Q: What surface does this minibinder cover on its target, a DinB-like domain-containing protein from the Bacteroidota/Chlorobiota group?

Target: MQKPSKDEYNPYYQHYIDLVPDGNFETVFTDNSIQTIHFFENITTEKHDFRYQPGKWSVKEVLMHIIDTERVMSYRTLVAARGDSNTPLPSFDEDGYANNVDVSHRTMNDLLDEFKAVRSATEKLVKNLTAAQVKFKANAVTHPITACALSYIMIGHINHHINVLKERYL

Starting binder: QLARLRALLDPKSPEFREIVRRVRRIAEDPDSDKGVAARSILKLLSPDALPSATDDELAAIRDFLQQHPGYRI

This is the structural model for those sequences.
């Protein structure tokens, strides 16, 4: 699997595509899983509920947003990989989802267990796609999107939020 | 659809200036995913990029405006 062509995703995903390291995709994806888990495991307990400013997500809420986003992107990946060009795949309300989830009662380890479960399912889906299946164009309503693009976007999205955590929270 | 959007994106018009101002306000939060998208849209709205914007890029501008803050084009 190579980086997607620009006709495979809406231009507003370009930032995330650009955050994906060069190299063999299976290695890049596996490293992303390991590095993400290691990063959150090493955040001190005192920071788990920290917000760098009123109205911003806590560290736990950022991880929950990553988990939610991967579930959504994985569903879209399934639709594309099955050759379904008809089912509309609209954007989701990220702020609404974050506002309606309450992670205050959950530990970082509990949230990481959920991330591992979701990522394990994503890895099985993505690693078993053929070269043809990763290029089927699904209906993201106003733009085609491929499973190839979605796979890169999932990695870049996590990398974006880890960068934000490093720069603003830690 | 896209022809109407091209007419609204006249750099001399007050409608275009208001569009840019609203997108820039969202882009002030670069940490959020909507702020990331807004910064990408601002690059497309620049004087250097907009005259050569593809139909896909114009559709991305339209989609962003419809999702935030509920513009009707």

A: It covers a mostly helical surface rich in tyrosine and histidine. A binder loop meets the target's Tyr52, Lys56 and Arg168. Binder helix 3 lies against target Tyr12, Tyr16 and several histidines, while helix 4 reaches Pro11, Thr142 and His143. All structures and outcomes here are predicted, not measured.

Q: What happens on changing the binder's aspartate 10 to arginine and glutamine 67 to arginine?

A: Asp10 has no steady target contact, and Gln67, in helix 4, only grazes the target's Tyr12 and Ser91. The result is a predicted gain, and this variant becomes the current lead. Arg67 hydrogen-bonds to both residues, binder Asp63 switches its hydrogen bond from target Thr142 to Tyr12, and binder Pro30 settles against target Arg168. Arg10 finds no partner, so the reach of Arg67 is the likelier cause, though neither substitution is tested alone.

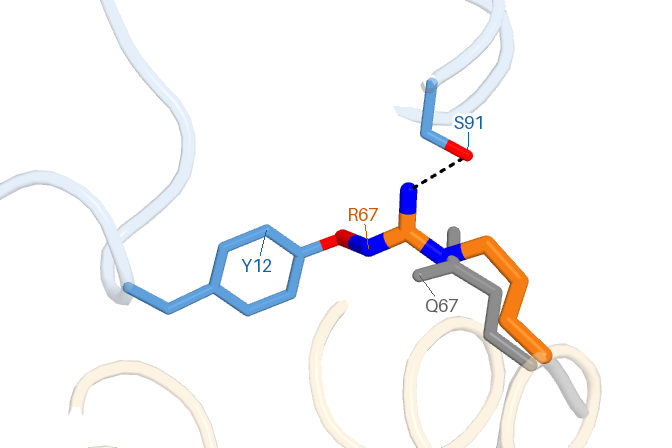
Glutamine 67 to arginine beside target Tyr12 and Ser91, with the old side chain gray, the new one orange and target residues blue. These views use one predicted model apiece and draw its polar contacts as dashes; some don't hold up in repeat predictions, and the text doesn't count them.

Q: How about aspartate 31 to glutamate, phenylalanine 64 to alanine and arginine 67 to valine?

A: Asp31, in the loop, forms salt bridges with target Lys56 and Arg168, hydrogen-bonds to Tyr52, rests against Val164 and makes a backbone hydrogen bond with His160. Phe64 has no steady contact, and Arg67 bonds to target Tyr12 and Ser91. The modelled interaction gets much weaker, with no reliable placement of the binder. Valine cannot make arginine's hydrogen bonds, and glutamate may overreach, but their effects cannot be separated.

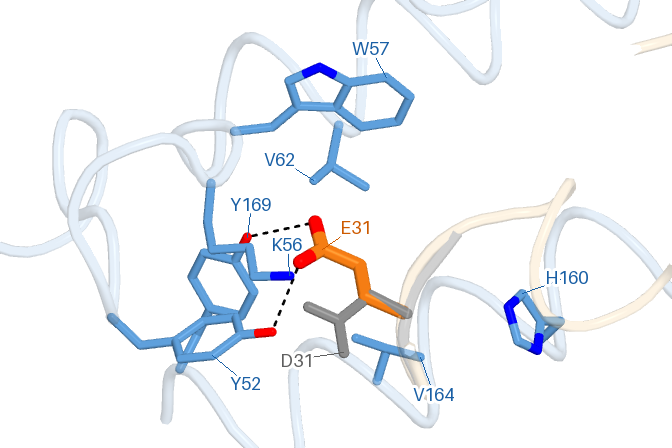
Aspartate 31 to glutamate, near target Tyr52, Lys56 and Val164.

Q: And aspartate 33 to asparagine, alone?

A: Asp33, in helix 3, hydrogen-bonds to the target's Tyr16, His65, His157 and His161, close to the like-charged Glu94. The predicted loss is large, and the binder's position becomes uncertain. Asparagine is nearly the same size, so this histidine cluster probably prefers a charged group with two accepting oxygens.

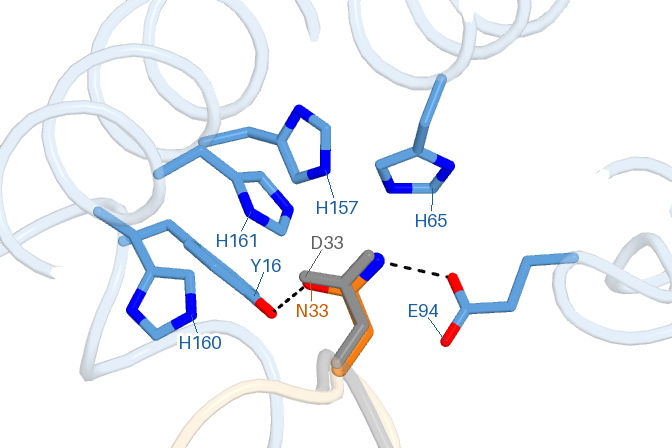
Aspartate 33 to asparagine, among target Tyr16, His65, His157 and His161.

Q: What does aspartate 31 to isoleucine do?

A: It replaces the side chain linking target Tyr52, Lys56 and Arg168, and the modelled interaction weakens sharply. No dependable complex emerges. A branched hydrocarbon offers neither salt bridges nor side-chain hydrogen bonds, which likely explains the drop.

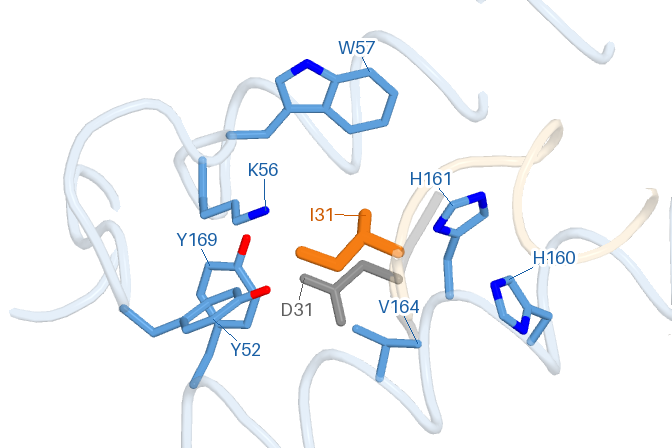
Aspartate 31 to isoleucine, near target Tyr52, Lys56 and His160.

Q: What about aspartate 33 to glutamate with arginine 67 to aspartate?

A: Asp33 engages the target's histidine cluster, and Arg67 its Tyr12 and Ser91. A large predicted loss follows, leaving no trustworthy contacts to read. The longer acid may fit the cluster poorly, and Asp67 may fall short of arginine's partners.

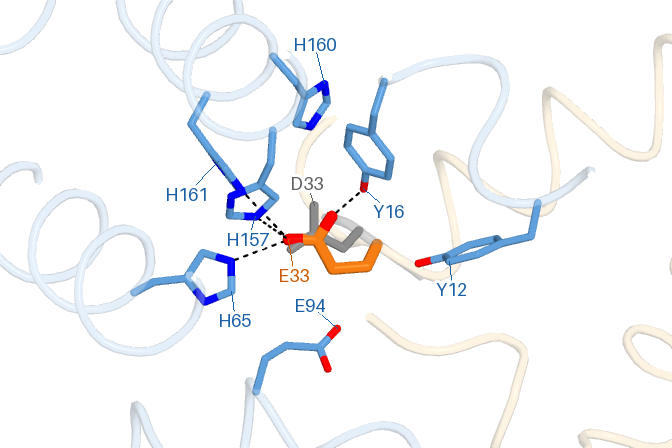
Aspartate 33 to glutamate, among target Tyr16, His65, Glu94 and His161.

Q: And aspartate 31 to leucine with lysine 34 to glutamate?

A: Both original residues form salt bridges, Asp31 with target Lys56 and Arg168, and Lys34 with target Asp95. The modelled interaction is far weaker, and the docking is unresolved. Plausibly, removing one charge and reversing the other costs all three bridges and adds repulsion.

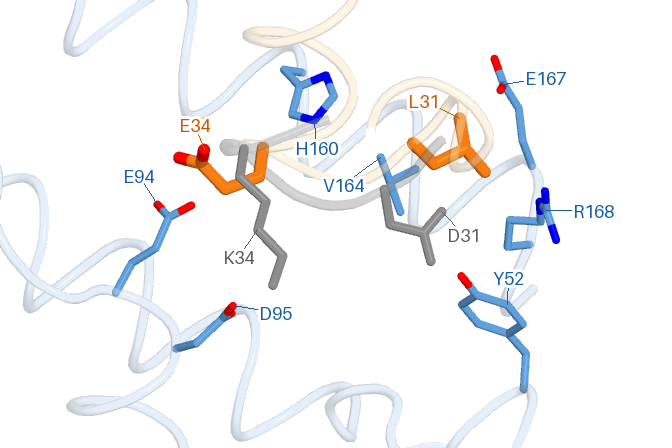
Aspartate 31 to leucine and lysine 34 to glutamate, near target Tyr52, Asp95 and Arg168.

Q: What comes of aspartate 31 to phenylalanine with aspartate 33 to asparagine?

A: These acids hold the target's two basic residues and its histidine cluster, respectively. The variant shows a heavy predicted loss and has no settled position. That is consistent with Asn33 alone, so the ring's own effect is unknown.

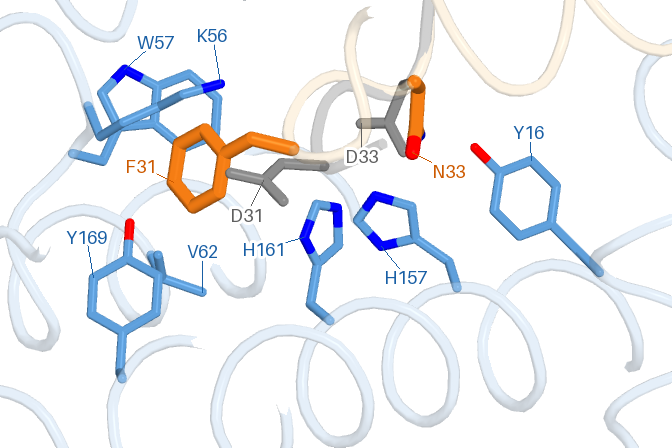
Aspartate 31 to phenylalanine and aspartate 33 to asparagine, laid onto the earlier design's pose near target Tyr16, Lys56 and His161.

Q: How about isoleucine 41 to methionine and alanine 60 to aspartate?

A: Ile41, in helix 3, brushes target Tyr12, and Ala60, in helix 4, rests on target Pro11. The modelled interaction is essentially unchanged, so the current lead stays. Met41 still only brushes the tyrosine, while Asp60 hydrogen-bonds to target Asn10 and Thr142. Contacts lost at binder Pro30, Val36 and Ser40 may cancel that benefit.

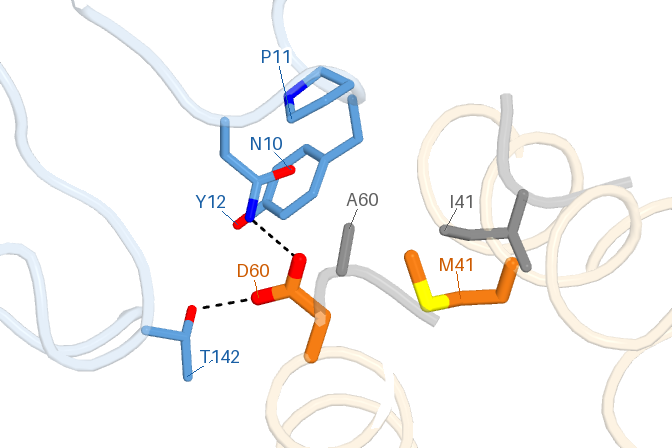
Alanine 60 to aspartate and isoleucine 41 to methionine, with target Asn10, Pro11, Tyr12 and Thr142.

Q: What of aspartate 31 to glutamine, alanine 60 to valine and phenylalanine 64 to leucine?

A: Asp31 bridges target Lys56 and Arg168, Ala60 touches target Pro11, and Phe64 has no regular partner. This is a predicted loss. Gln31 hydrogen-bonds instead to the target's Tyr169 and Trp57 backbone, Val60 touches its Pro11 and Tyr12, and Leu64 stays unengaged. The new contacts apparently fail to repay the missing salt bridges and the hydrogen bonds lost at binder Ser40 and Asp63.

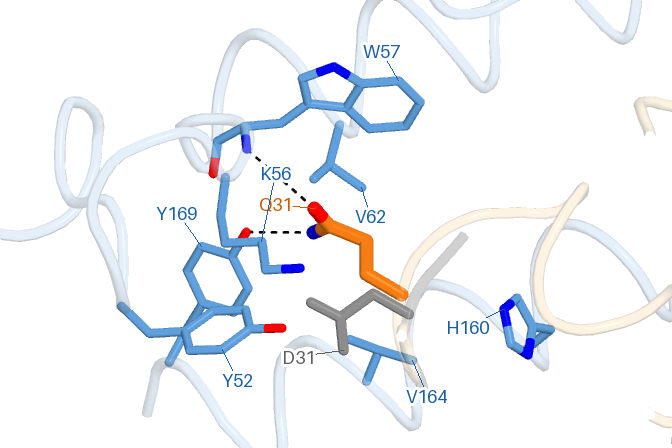
Aspartate 31 to glutamine, near target Trp57, Val164 and Tyr169.

Q: And valine 36 to methionine, serine 40 to arginine and aspartate 63 to serine?

A: Val36 nestles against target His15, Tyr16 and His160. Ser40 bonds to the target's Pro11 backbone, and Asp63 to its Tyr12. The modelled interaction gets much weaker, without a credible arrangement of the pair. Two larger side chains may crowd the face of helix 3, though losing Asp63 could also matter.

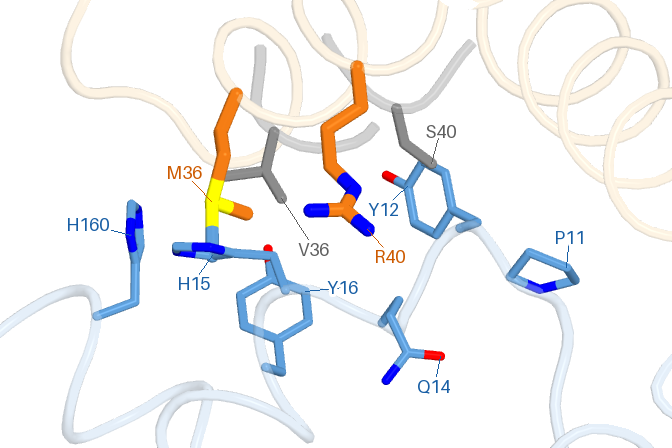
Valine 36 to methionine and serine 40 to arginine, by target Pro11, Tyr12, His15 and Tyr16.

Q: What about aspartate 29 to glutamate, aspartate 31 to tyrosine and aspartate 63 to glutamate?

A: The loop's Asp29 and Asp31 both pair with target Lys56, while Asp63 meets target Tyr12 and Thr142. The prediction is a large loss, with the binder's placement unclear. Removing the charge at position 31 is a reasonable suspect, but the lengthened acids may contribute.

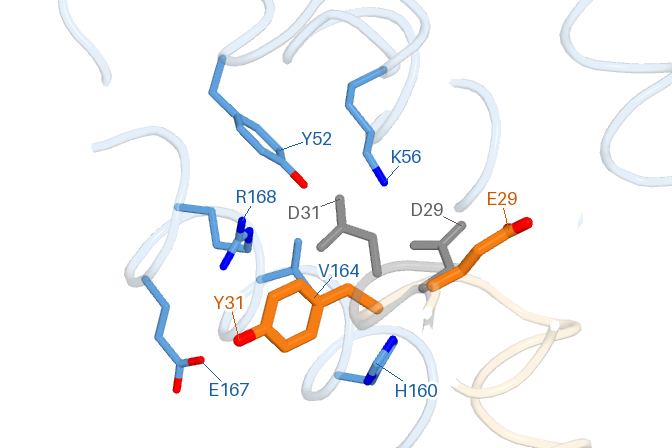
Aspartate 31 to tyrosine and aspartate 29 to glutamate, laid onto the earlier design's pose near target Tyr52, Lys56 and Arg168.

Q: How does aspartate 31 to asparagine fare with aspartate 63 to tyrosine?

A: Asp31 links target Lys56 and Arg168, and Asp63 bonds to target Tyr12. Predicted binding falls steeply, and no convincing complex forms. Asparagine keeps the shape without the charge, suggesting that charge matters, although the bulky Tyr63 clouds the comparison.

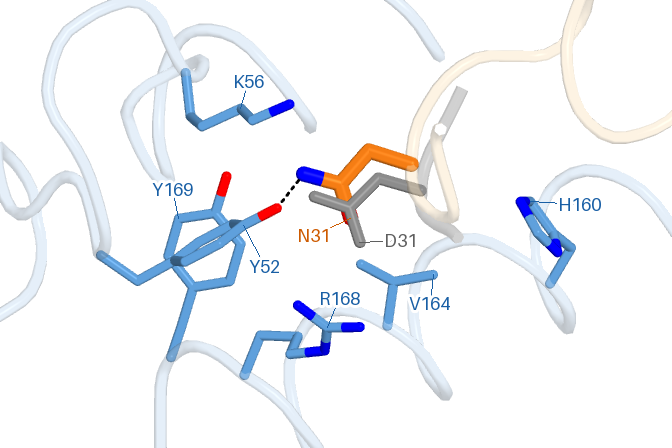
Aspartate 31 to asparagine, near target Tyr52, Lys56 and Arg168.

Q: And serine 32 to asparagine, aspartate 33 to glutamate and aspartate 56 to tyrosine?

A: Ser32 skims target His160, Asp33 bonds into the histidine cluster, and Asp56, in helix 4, lightly touches target His143. The modelled interaction gets weaker. Asn32 grazes target Glu94, and Glu33 stays near that acid while losing the cluster's hydrogen bonds. Binder Lys34 also loses its salt bridge. Tyr56 bonds to the target's Tyr9 backbone and lies against Pro11 and His143, seemingly too little compensation.

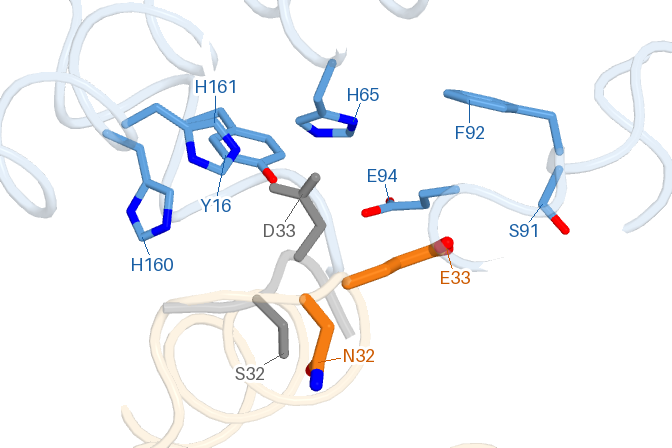
Aspartate 33 to glutamate and serine 32 to asparagine, near target His65, Glu94 and His160.

Q: What does aspartate 31 to serine do alone?

A: Asp31 contacts target Tyr52, Lys56, His160, Val164 and Arg168, and replacing it gives a predicted loss. Ser31 keeps the hydrogen bonds and the contact with target Val164, but neither salt bridge. A small polar residue thus appears to preserve the fit while missing what the charge supplies.

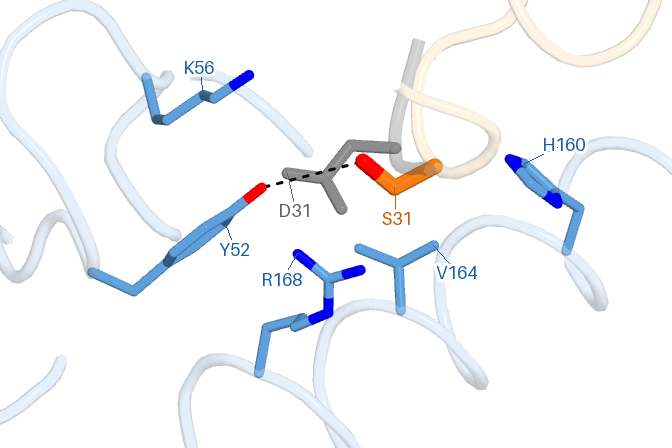
Aspartate 31 to serine, with target Tyr52, Lys56, His160, Val164 and Arg168.

Q: How about leucine 8 to glutamate, arginine 62 to phenylalanine and histidine 68 to phenylalanine?

A: These sit in helix 1, helix 4 and a loop, none in steady contact with the target. The modelled interaction gets stronger, and all three substitutions enter the current lead. Phe62 just reaches target Thr142, and the other two remain unengaged. Binder Asp63 adds packing against target Tyr12 and a hydrogen bond to Thr142. These small shifts do not clearly explain the gain.

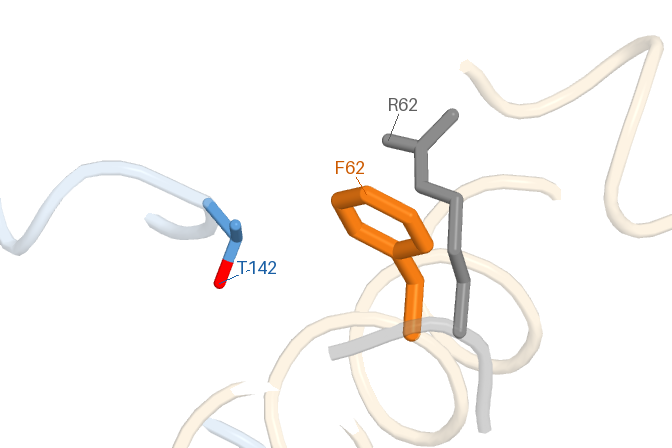
Arginine 62 to phenylalanine, beside target Thr142.

Q: And aspartate 56 to histidine?

A: In the current lead, Asp56 rests against target His143. The substitution brings a predicted gain and is carried forward. His56 hydrogen-bonds to the backbones of target Lys6 and Tyr9, lies against Asp7, Pro11 and His143, and makes a backbone hydrogen bond with His143. The ring probably fills this site better while removing a negative charge near target Asp7. That seems to outweigh losing the Asp63 bond to target Thr142 and the Arg67 packing against target Ser91.

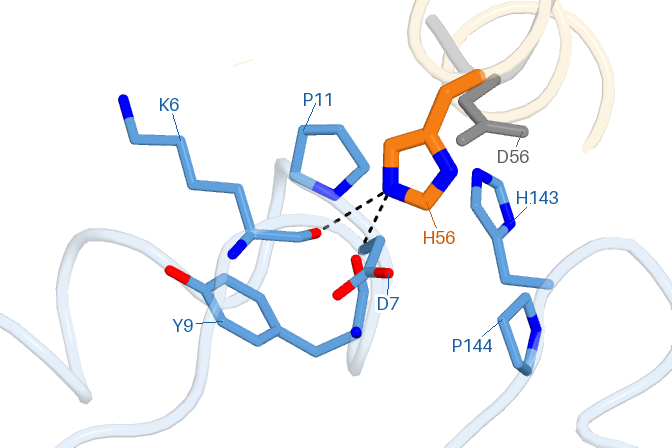
Aspartate 56 to histidine, among target Lys6, Asp7, Tyr9, Pro11 and His143.

Q: What about valine 36 to isoleucine with histidine 56 to proline?

A: Val36 sits against target His15, Tyr16 and His160, and His56 makes the network just described. The predicted loss is large. Ile36 keeps the same partners, but Pro56 only grazes target Pro11, and binder Asp31 loses its bridge to target Lys56. Proline cannot donate hydrogen bonds, making it the likelier cause, though isoleucine's bulk is not ruled out.

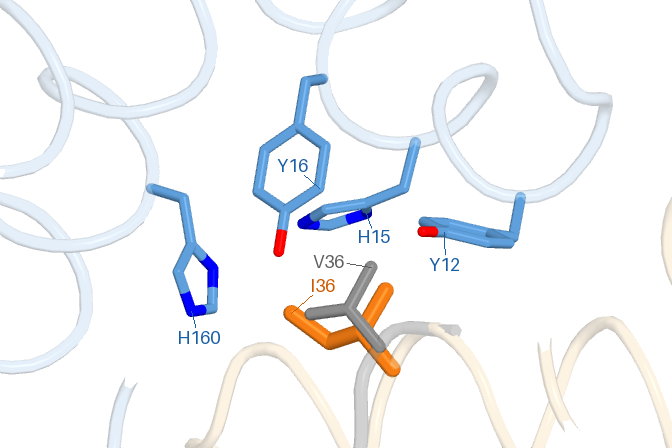
Valine 36 to isoleucine, against target Tyr12, His15, Tyr16 and His160.

Q: Which design comes out best overall?

A: It is the one combining aspartate 10 to arginine, glutamine 67 to arginine, leucine 8 to glutamate, arginine 62 to phenylalanine, histidine 68 to phenylalanine and aspartate 56 to histidine. Its interface is confidently modelled, and its predicted gain over the start is large.

Final binder: QLARLRAELRPKSPEFREIVRRVRRIAEDPDSDKGVAARSILKLLSPDALPSATDHELAAIFDFLQRFPGYRI

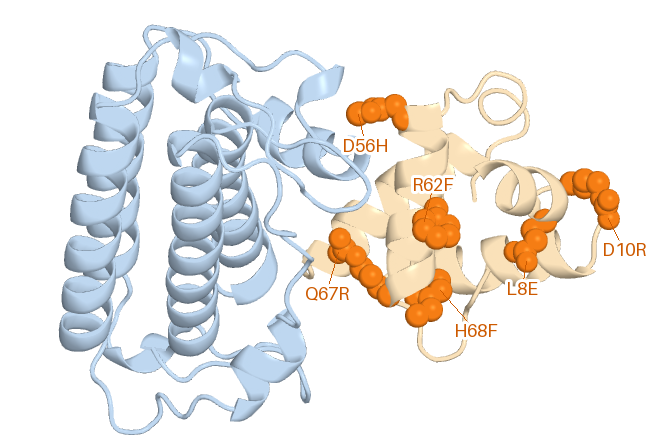
The final complex, with the target pale blue, the binder pale orange and side chains that differ from the start as orange spheres.

Q: So what does this target want from a binder?

A: The predictions favor two short acids: Asp31 for the target's Tyr52, Lys56 and Arg168, and Asp33 for its Tyr16 and histidine cluster. Every variant replacing either fares worse, even with glutamate or asparagine. Around them, the favored binder keeps Asp29 and Lys34 for salt bridges, and compact Val36, Ala37 and Ser40 against the target's aromatic rings.

In helix 4, the predictions favor His56, a ring that both packs and hydrogen-bonds, and the only gain traced to a single substitution. Polar Asp63 and long Arg67 hold target Tyr12. On the less certain evidence of combined substitutions, the things to avoid are bulk at binder positions 36 and 40, a reversed charge at 34, short side chains at 67 and proline at 56.